Designing a minibinder against an antibiotic biosynthesis monooxygenase

Our target is an antibiotic biosynthesis monooxygenase from Chloroflexota, possibly just one domain of the protein. The site takes in a helical stretch, the loop after it and the strand that follows. Our binder is a helical miniprotein of 94 residues.

The target sequence: MITEIAIFTAVAGKEEELAQGIIRGLDVIRQHPECISAHVTRCIEQPGRFMVTNSWSTLEAHTVDFREGPLFPQWRSHITGLFEGAPEVFHYQAF

The starting binder: GVETLIEILKFELRNSGDEQEALNSAINIIEEAYKNGELSSEDIVKIIKVLIEEIKDKSYKLDLLWFFKDKFEERASKEEKEEIKEILYKVYKD

In silico complex, binder last:
């Protein structure tokens, strides 16, 4: 089991739109058979900063199967134009 | 100019110990320059074509291509869209 952490920073003035877009987009991510769970939390100190926390069966389930599959464009369509740059993404495993 | 920016971004990607960080920095620079009127959509496609060759990790190549699709595709010419589509196919096949 691998935990994905993806950080999104909203375009100024689009914070609520990004929040709702992520919530809707998580329903797309949850359709993937290797997605164990998907959640979003909002930074208290910087309310335009969001942390998406997803669990995957394997690293490749996210980085290959999901990202190269048909669900990825559906996920991105909910958040297109609402965040700055690219998301900051790292993967974590239990030790 | 565009050529100078390209050389700076290539250097950063080649010499970074963290390819994701270098790519995210490059994306921020490109987006800011575009917002300021310093780059055309043609310039952005030229930059992408060069940077795709410098990026080693397939996932980060895809991040760069999705950055284009998220931010610039609707304003890009038909020819520019075709160029990016061909690059995307090539990356997926690798």
């Amino acid at each position: 089991m691998i935990t994905e952490i993806a950080i999104f920073t909203a375009v100024a003035g689009k914070e609520e739109e990004l929040a709702q877009g992520i919530i809707r987009g998580l329903d797309v991510i949850r359709q993937h058979p290797e997605c164990i769970s998907a959640h979003v939390t909002r930074c208290i100190e910087q309310p335009g900063r969001f942390m998406v926390t997803n669990s995957w069966s394997t690293l490749e389930a996210h980085t290959v199967d999901f990202r190269e599959g048909p669900l990825f464009p559906q996920w991105r369509s909910h958040i297109t134009g609402l965040f700055e740059g690219a998301p900051e993404v790292f993967h974590y495993q239990a030790f | 100019g565009v050529e100078t920016l390209i050389e700076i971004l290539k250097f950063e990607l080649r010499n970074s110990g963290d390819e994701q960080e270098a790519l995210n920095s490059a994306i921020n620079i490109i987006e800011e320059a575009y917002k300021n009127g310093e780059l055309s959509s043609e310039d952005i496609v030229k930059i992408i074509k060069v940077l795709i060759e410098e990026i080693k990790d397939k996932s980060y190549k895809l991040d760069l291509l999705w950055f284009f699709k998220d931010k610039f595709e609707e304003r890009a010419s038909k020819e520019e869209k075709e160029e990016i589509k061909e690059i995307l196919y090539k990356v997926y096949k690798d």

Every structure and every effect on binding here is computed, and none is measured. At the outset, the binder cannot be placed on the target with confidence. Each step alters the best design so far, which we call the working design.

Step 1. Carrying Lys71→His, the binder is predicted to attach more firmly. A definite binding arrangement now emerges, in which the new histidine, on the binder's fourth helix, rests against target Glu84 and hydrogen-bonds to the backbone of Gly85. A compact polar ring seems to suit this loop better than a long, flexible lysine. We keep it.

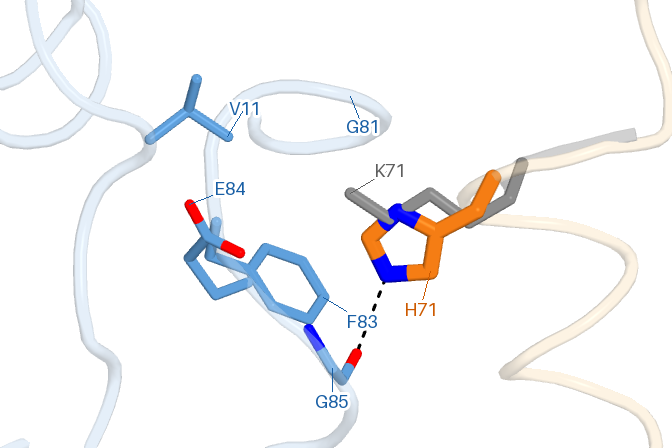
Lys71→His near target Phe83, Glu84 and Gly85, with the old side chain gray, the new one orange and target residues blue. Each close-up shows one of several predicted models, with close polar atoms joined by dashes; the discussion ignores those that don't recur across predictions.

Step 2. The computed summary for Glu31→Gln with Tyr92→Lys: a large improvement. Glu31, on the second helix, puts a negative charge near target Glu84. Glutamine removes that charge and preserves the hydrogen bond to the Gly85 backbone. On the fifth helix, Lys92 lies against target Glu68 as tyrosine does, and adds a hydrogen bond to its backbone. Either change could be responsible, and both go forward.

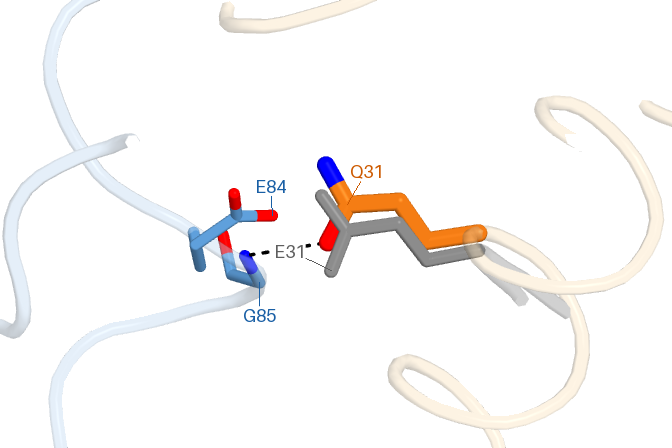
Glu31→Gln beside target Glu84 and Gly85.

Step 3. We look at Ile27→Thr with Phe67→Leu, and the predicted call is much weaker binding. Ile27 and Phe67 reach target Gly85 from the second and fourth helices, and neither smaller replacement holds a contact. Glycine has no side chain, so the binder probably has to supply the reach. Binder Asp70 and Lys92 also lose backbone hydrogen bonds. The working design stands.

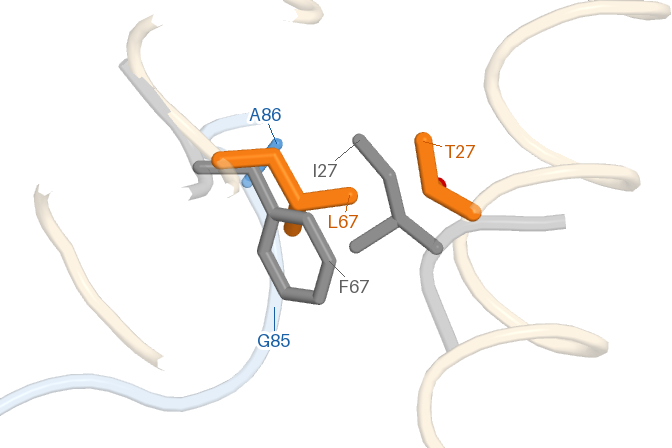
Ile27→Thr and Phe67→Leu near target Gly85 and Ala86.

Step 4. Together, Gln31→Lys, Lys35→Glu and Lys69→Tyr are predicted to be unfavorable for binding. Lys31 trades the hydrogen bond to target Gly85 for a salt bridge with Glu84. One turn along, Glu35 replaces an existing bridge to Glu84 with a like charge, a plausible source of repulsion. Position 69 only grazes target Thr80 either way. We keep none of these.

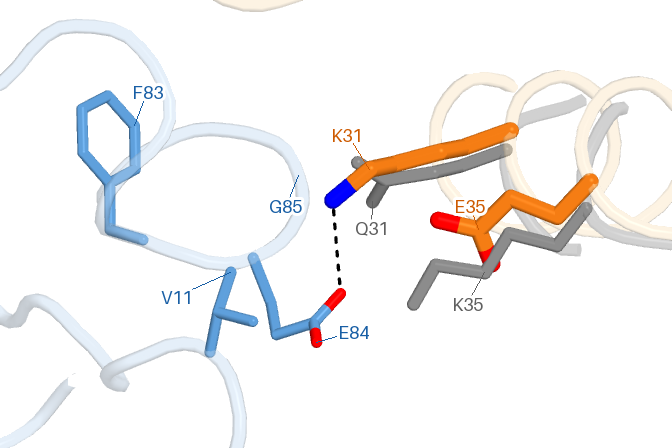
Gln31→Lys and Lys35→Glu around target Glu84 and Gly85.

Step 5. With Asn28→Thr, Ser59→Tyr and Trp66→Leu, the binder is expected to attach far less firmly. Trp66, on the fourth helix, covers target Phe72, Pro73 and Arg76. In the variant the binder sits differently: Tyr59 takes over that patch, Leu66 meets Thr80, and position 28 loses its faint contact with Gly85. Losing the broad tryptophan ring may explain the rearrangement. We stay with the working design.

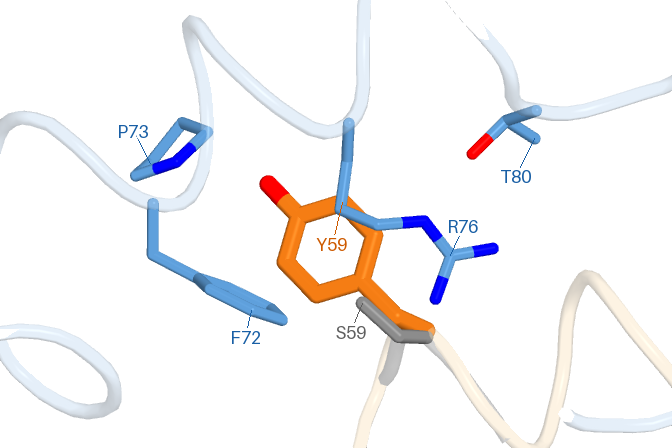
Ser59→Tyr near target Phe72, Pro73 and Arg76, with the old binder laid onto the new pose.

Step 6. The modelled summary for Asp63→Trp: a major setback. Asp63, on the fourth helix, forms a salt bridge with target Arg67, and with tryptophan there the binder has no reliable placement. This change comes alone, so the position clearly matters to the prediction, although lost charge and added bulk could both contribute. Aspartate stays.

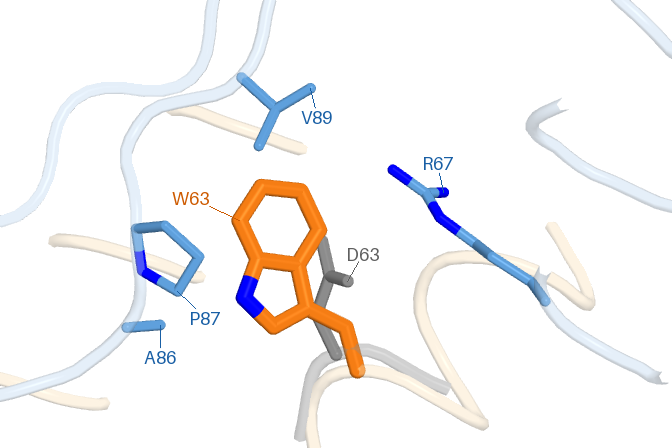
Asp63→Trp beside target Arg67, Pro87 and Val89.

Step 7. Next is Arg75→Lys, and the predicted call is essentially no effect on binding. Neither side chain makes a lasting contact with the target from this spot on the fourth helix, and the positive charge is preserved, so the interface has little reason to respond. We retain arginine.

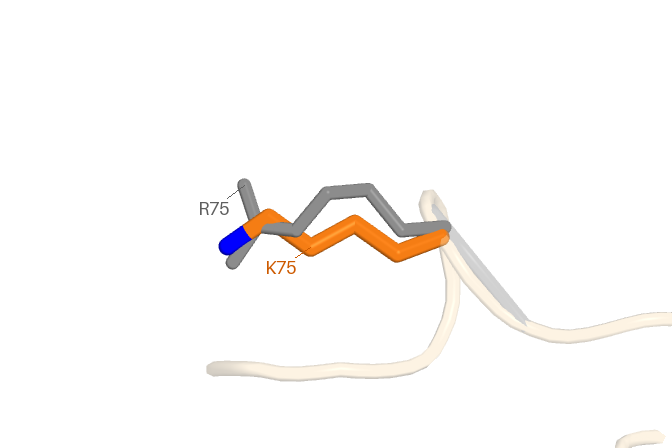
Arg75→Lys, with no target residue close enough to draw.

Step 8. The combination of Ile27→His, Leu62→Asn and His71→Asp is computed to be strongly unfavorable. It replaces side chains that touch target Gly85, Glu68 and Glu84, and the binder's position becomes uncertain. Asp71 would bring a negative charge toward Glu84, which is one possible cause, but we cannot separate the changes. All are dropped.

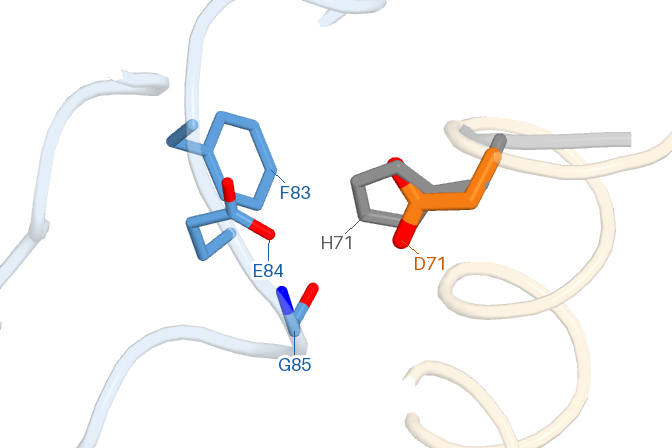
His71→Asp near target Phe83, Glu84 and Gly85, with the variant laid onto the earlier design's pose.

Step 9. Bearing Ile27→Met, the binder is predicted to hold less firmly. Isoleucine sits against target Gly85, whereas the longer, unbranched methionine meets Ala86 instead. Both are hydrophobic, which suggests that the fit against Gly85 counts for more here than greasiness. Ile27 remains in the working design.

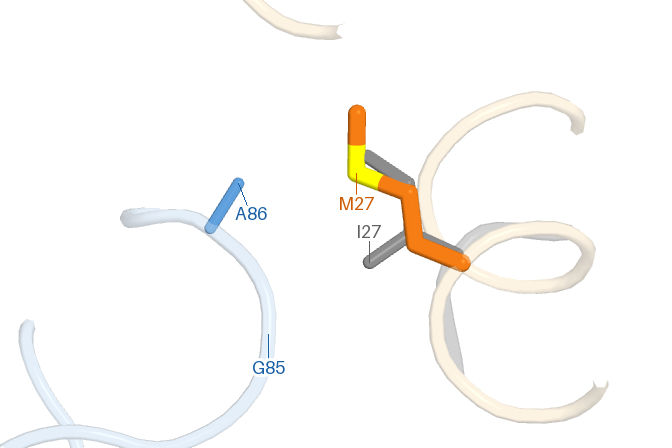
Ile27→Met beside target Gly85 and Ala86.

Step 10. For Gln20→Trp, Asn24→Trp and Lys58→Asn, the predicted summary is a large setback. On the second helix, Trp20 leans on target Glu88 and Phe90, and Trp24 makes fuller contact with Ala86, Pro87 and Glu88. But Gln20's hydrogen bond to the Val89 backbone disappears, as does the salt bridge from Lys58, on the fourth helix, to target Glu68. The added surface apparently cannot make up for these, and we discard the set.

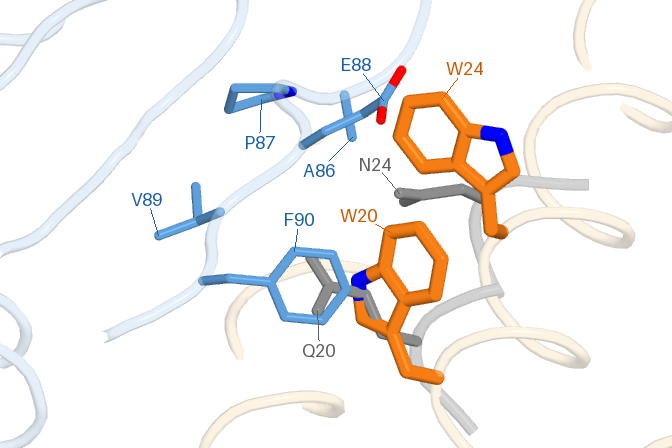
Gln20→Trp and Asn24→Trp along target Ala86 to Phe90.

Step 11. We turn to Gln31→Arg, where the computed call is sharply reduced binding. Arginine lies along target Glu84 and forms a salt bridge with it, but gives up the hydrogen bond to Gly85. Binder Lys92 also loses its bond to the Glu68 backbone. As with Lys31 earlier, the new charge pair seems a poor exchange for holding the loop's backbone. Glutamine stays.

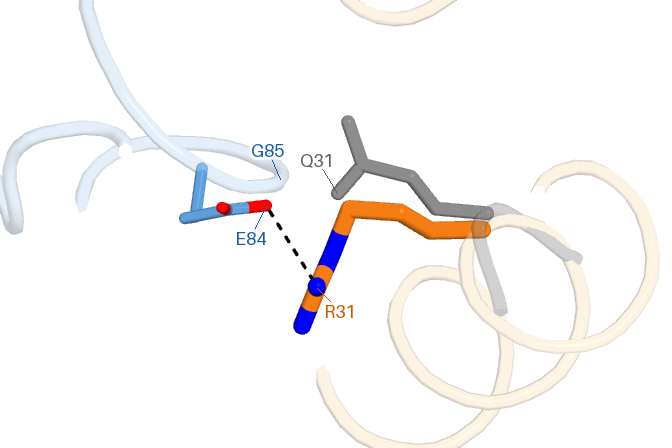
Gln31→Arg beside target Glu84 and Gly85.

Step 12. Taken together, Lys35→Leu, Lys58→Arg and Asp63→Phe are predicted to be very unfavorable. The original residues form salt bridges with target Glu84, Glu68 and Arg67, respectively, and the variant finds no dependable seat on the target. Arg58 at least conserves its charge, so suspicion falls on the other changes, especially as an aromatic ring at 63 is costly by itself in step 6. Nothing carries over.

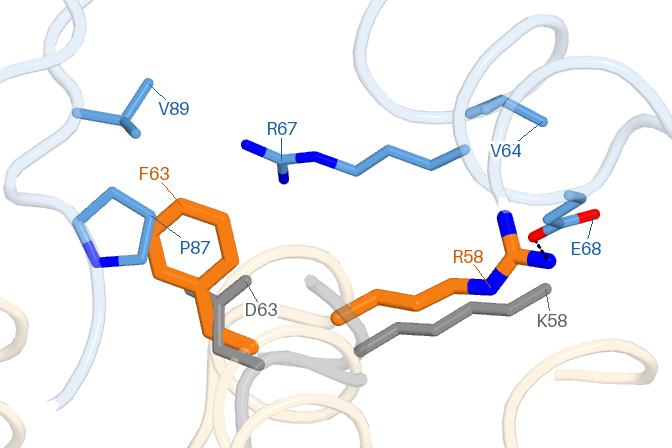
Asp63→Phe and Lys58→Arg near target Arg67 and Glu68.

Step 13. Carrying Ile27→Ser, Asn28→Leu and Lys35→Arg, the binder is expected to attach more firmly. Ser27 still touches target Gly85 and adds a hydrogen bond to the Ala86 backbone, so a small residue can serve here after all. Leu28 settles against Glu84, which His71 no longer touches, and Arg35 maintains the salt bridge to it. The credit belongs to the set, which becomes our working design.

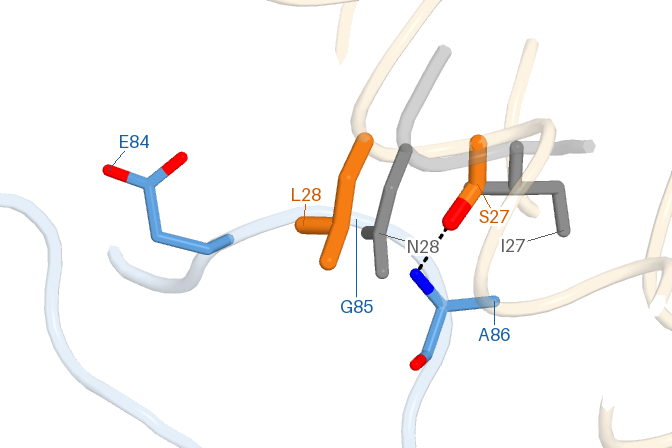
Ile27→Ser and Asn28→Leu along target Glu84, Gly85 and Ala86.

Step 14. The computed summary for Phe67→Thr, His71→Leu and Lys92→Asn: a severe setback. In the working design, Phe67 covers target Gly85, His71 touches Phe83 and bonds to the Gly85 backbone, and Lys92 holds Glu68. With all replaced, no trustworthy arrangement appears. Leucine cannot form histidine's side-chain hydrogen bond, though that may be only part of the reason. We leave these behind.

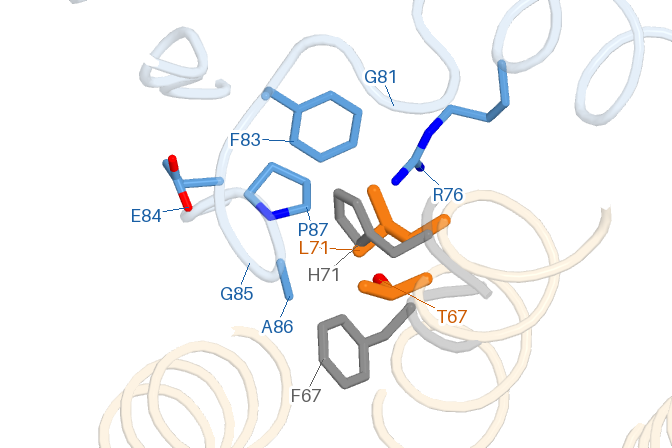
His71→Leu and Phe67→Thr near target Phe83, Glu84 and Gly85, with the variant laid onto the earlier design's pose.

Step 15. Now we look at Arg35→Leu with Asp70→Glu, and the predicted call is much weaker binding. Leu35 forfeits the salt bridge with target Glu84. On the fourth helix, Glu70 still pairs with Arg76 and touches Phe83, and now reaches Thr80, but the backbone-to-backbone hydrogen bond with Gly81 is gone. Either loss could outweigh the contacts gained along the target's strand. Neither change is kept.

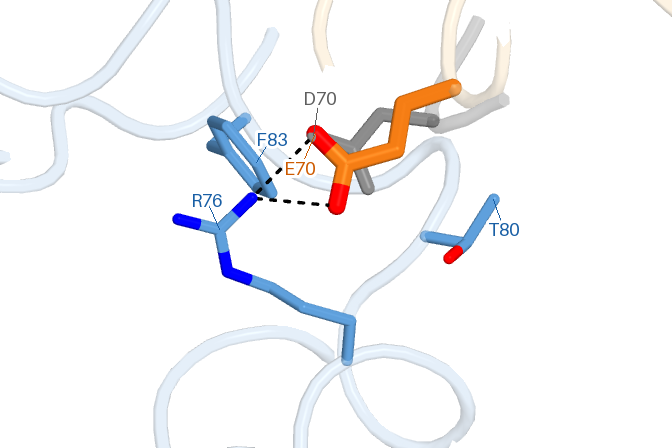
Asp70→Glu among target Arg76, Thr80 and Phe83.

Step 16. As a group, Asn24→Val, Ser59→Gln and Leu65→Ile are predicted to be favorable. Where serine only brushes target Arg67, the longer Gln59 reaches Thr63, resting on it and hydrogen-bonding to its backbone. Val24 stays at the fringe, and position 65 stays out of contact. Elsewhere, binder Gln20 gains contact with Glu88 and Ser27 with Ala86, while Leu62 leaves Glu68. Gln59 is the likeliest contributor, though untested alone, and we adopt the whole group.

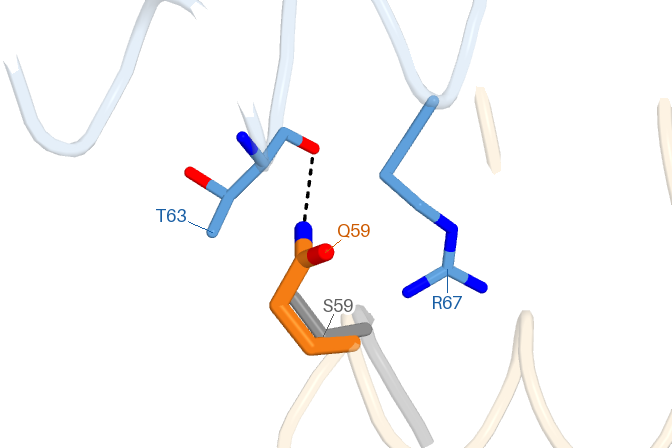
Ser59→Gln beside target Thr63 and Arg67.

Step 17. With Ser27→Pro, Gln59→Asn and Asp70→Tyr, the binder is modelled as attaching far less firmly. Proline loses the hydrogen bond to target Ala86 and may strain the helix, while the shorter Asn59 misses Thr63. Tyr70 nestles among target Phe72, Trp75, Ile79, Phe83 and Pro87, bonding to Trp75, but gives up the links to Arg76 and Gly81. The binder shifts, and Gln20 lets go of the strand. The working design stands.

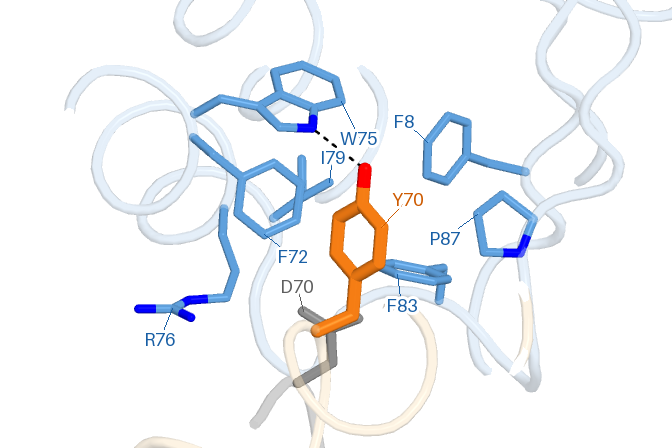
Asp70→Tyr among target Phe72, Trp75, Arg76, Ile79, Phe83 and Pro87.

Step 18. The predicted summary for Arg35→Lys, Lys58→Arg and Asp70→Ser: a large setback. Positions 35 and 58 preserve their salt bridges with target Glu84 and Glu68. Ser70 retains the backbone bond with Gly81, but offers Arg76 only a neutral hydrogen bond and no longer touches Phe83. That points toward the missing aspartate, without isolating it. We decline these changes.

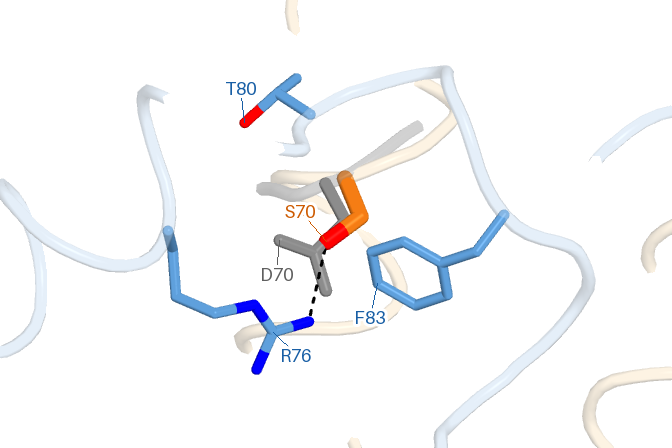
Asp70→Ser near target Arg76, Thr80 and Phe83.

The best design overall is the one from step 16, incorporating the changes of steps 1, 2 and 13. It has a confidently modelled interface and is predicted to bind far better than the start.

Its sequence: GVETLIEILKFELRNSGDEQEALVSASLIIQEAYRNGELSSEDIVKIIKVLIEEIKDKQYKLDLIWFFKDHFEERASKEEKEEIKEILYKVKKD

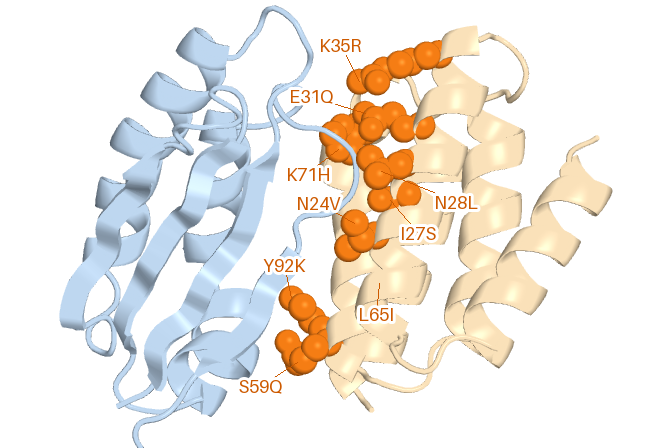
The final complex, with the target pale blue, the binder pale orange and side chains that differ from the start as orange spheres.

So what does this target want? Along its loop and strand, the predictions favor polar side chains that reach exposed backbone: binder Gln31 and His71 to Gly85, Ser27 to Ala86, and Gln20 to Val89. Around these, Phe67 covers Gly85, while Leu28 and a positive residue at 35 meet Glu84.

Against the target's helices, they favor complementary charges, with binder Asp63 facing Arg67, Asp70 facing Arg76, and Lys58 and Lys92 at Glu68. Trp66 lays a broad ring over Phe72, Pro73 and Arg76, and Gln59 is long enough to reach Thr63. Many of these preferences are inferred from grouped changes.

The predictions argue against negative charge near target Glu84, aromatic bulk in place of binder Asp63, and long positive side chains at 31. Above all, they discourage giving up an established backbone hydrogen bond or salt bridge simply to cover more surface.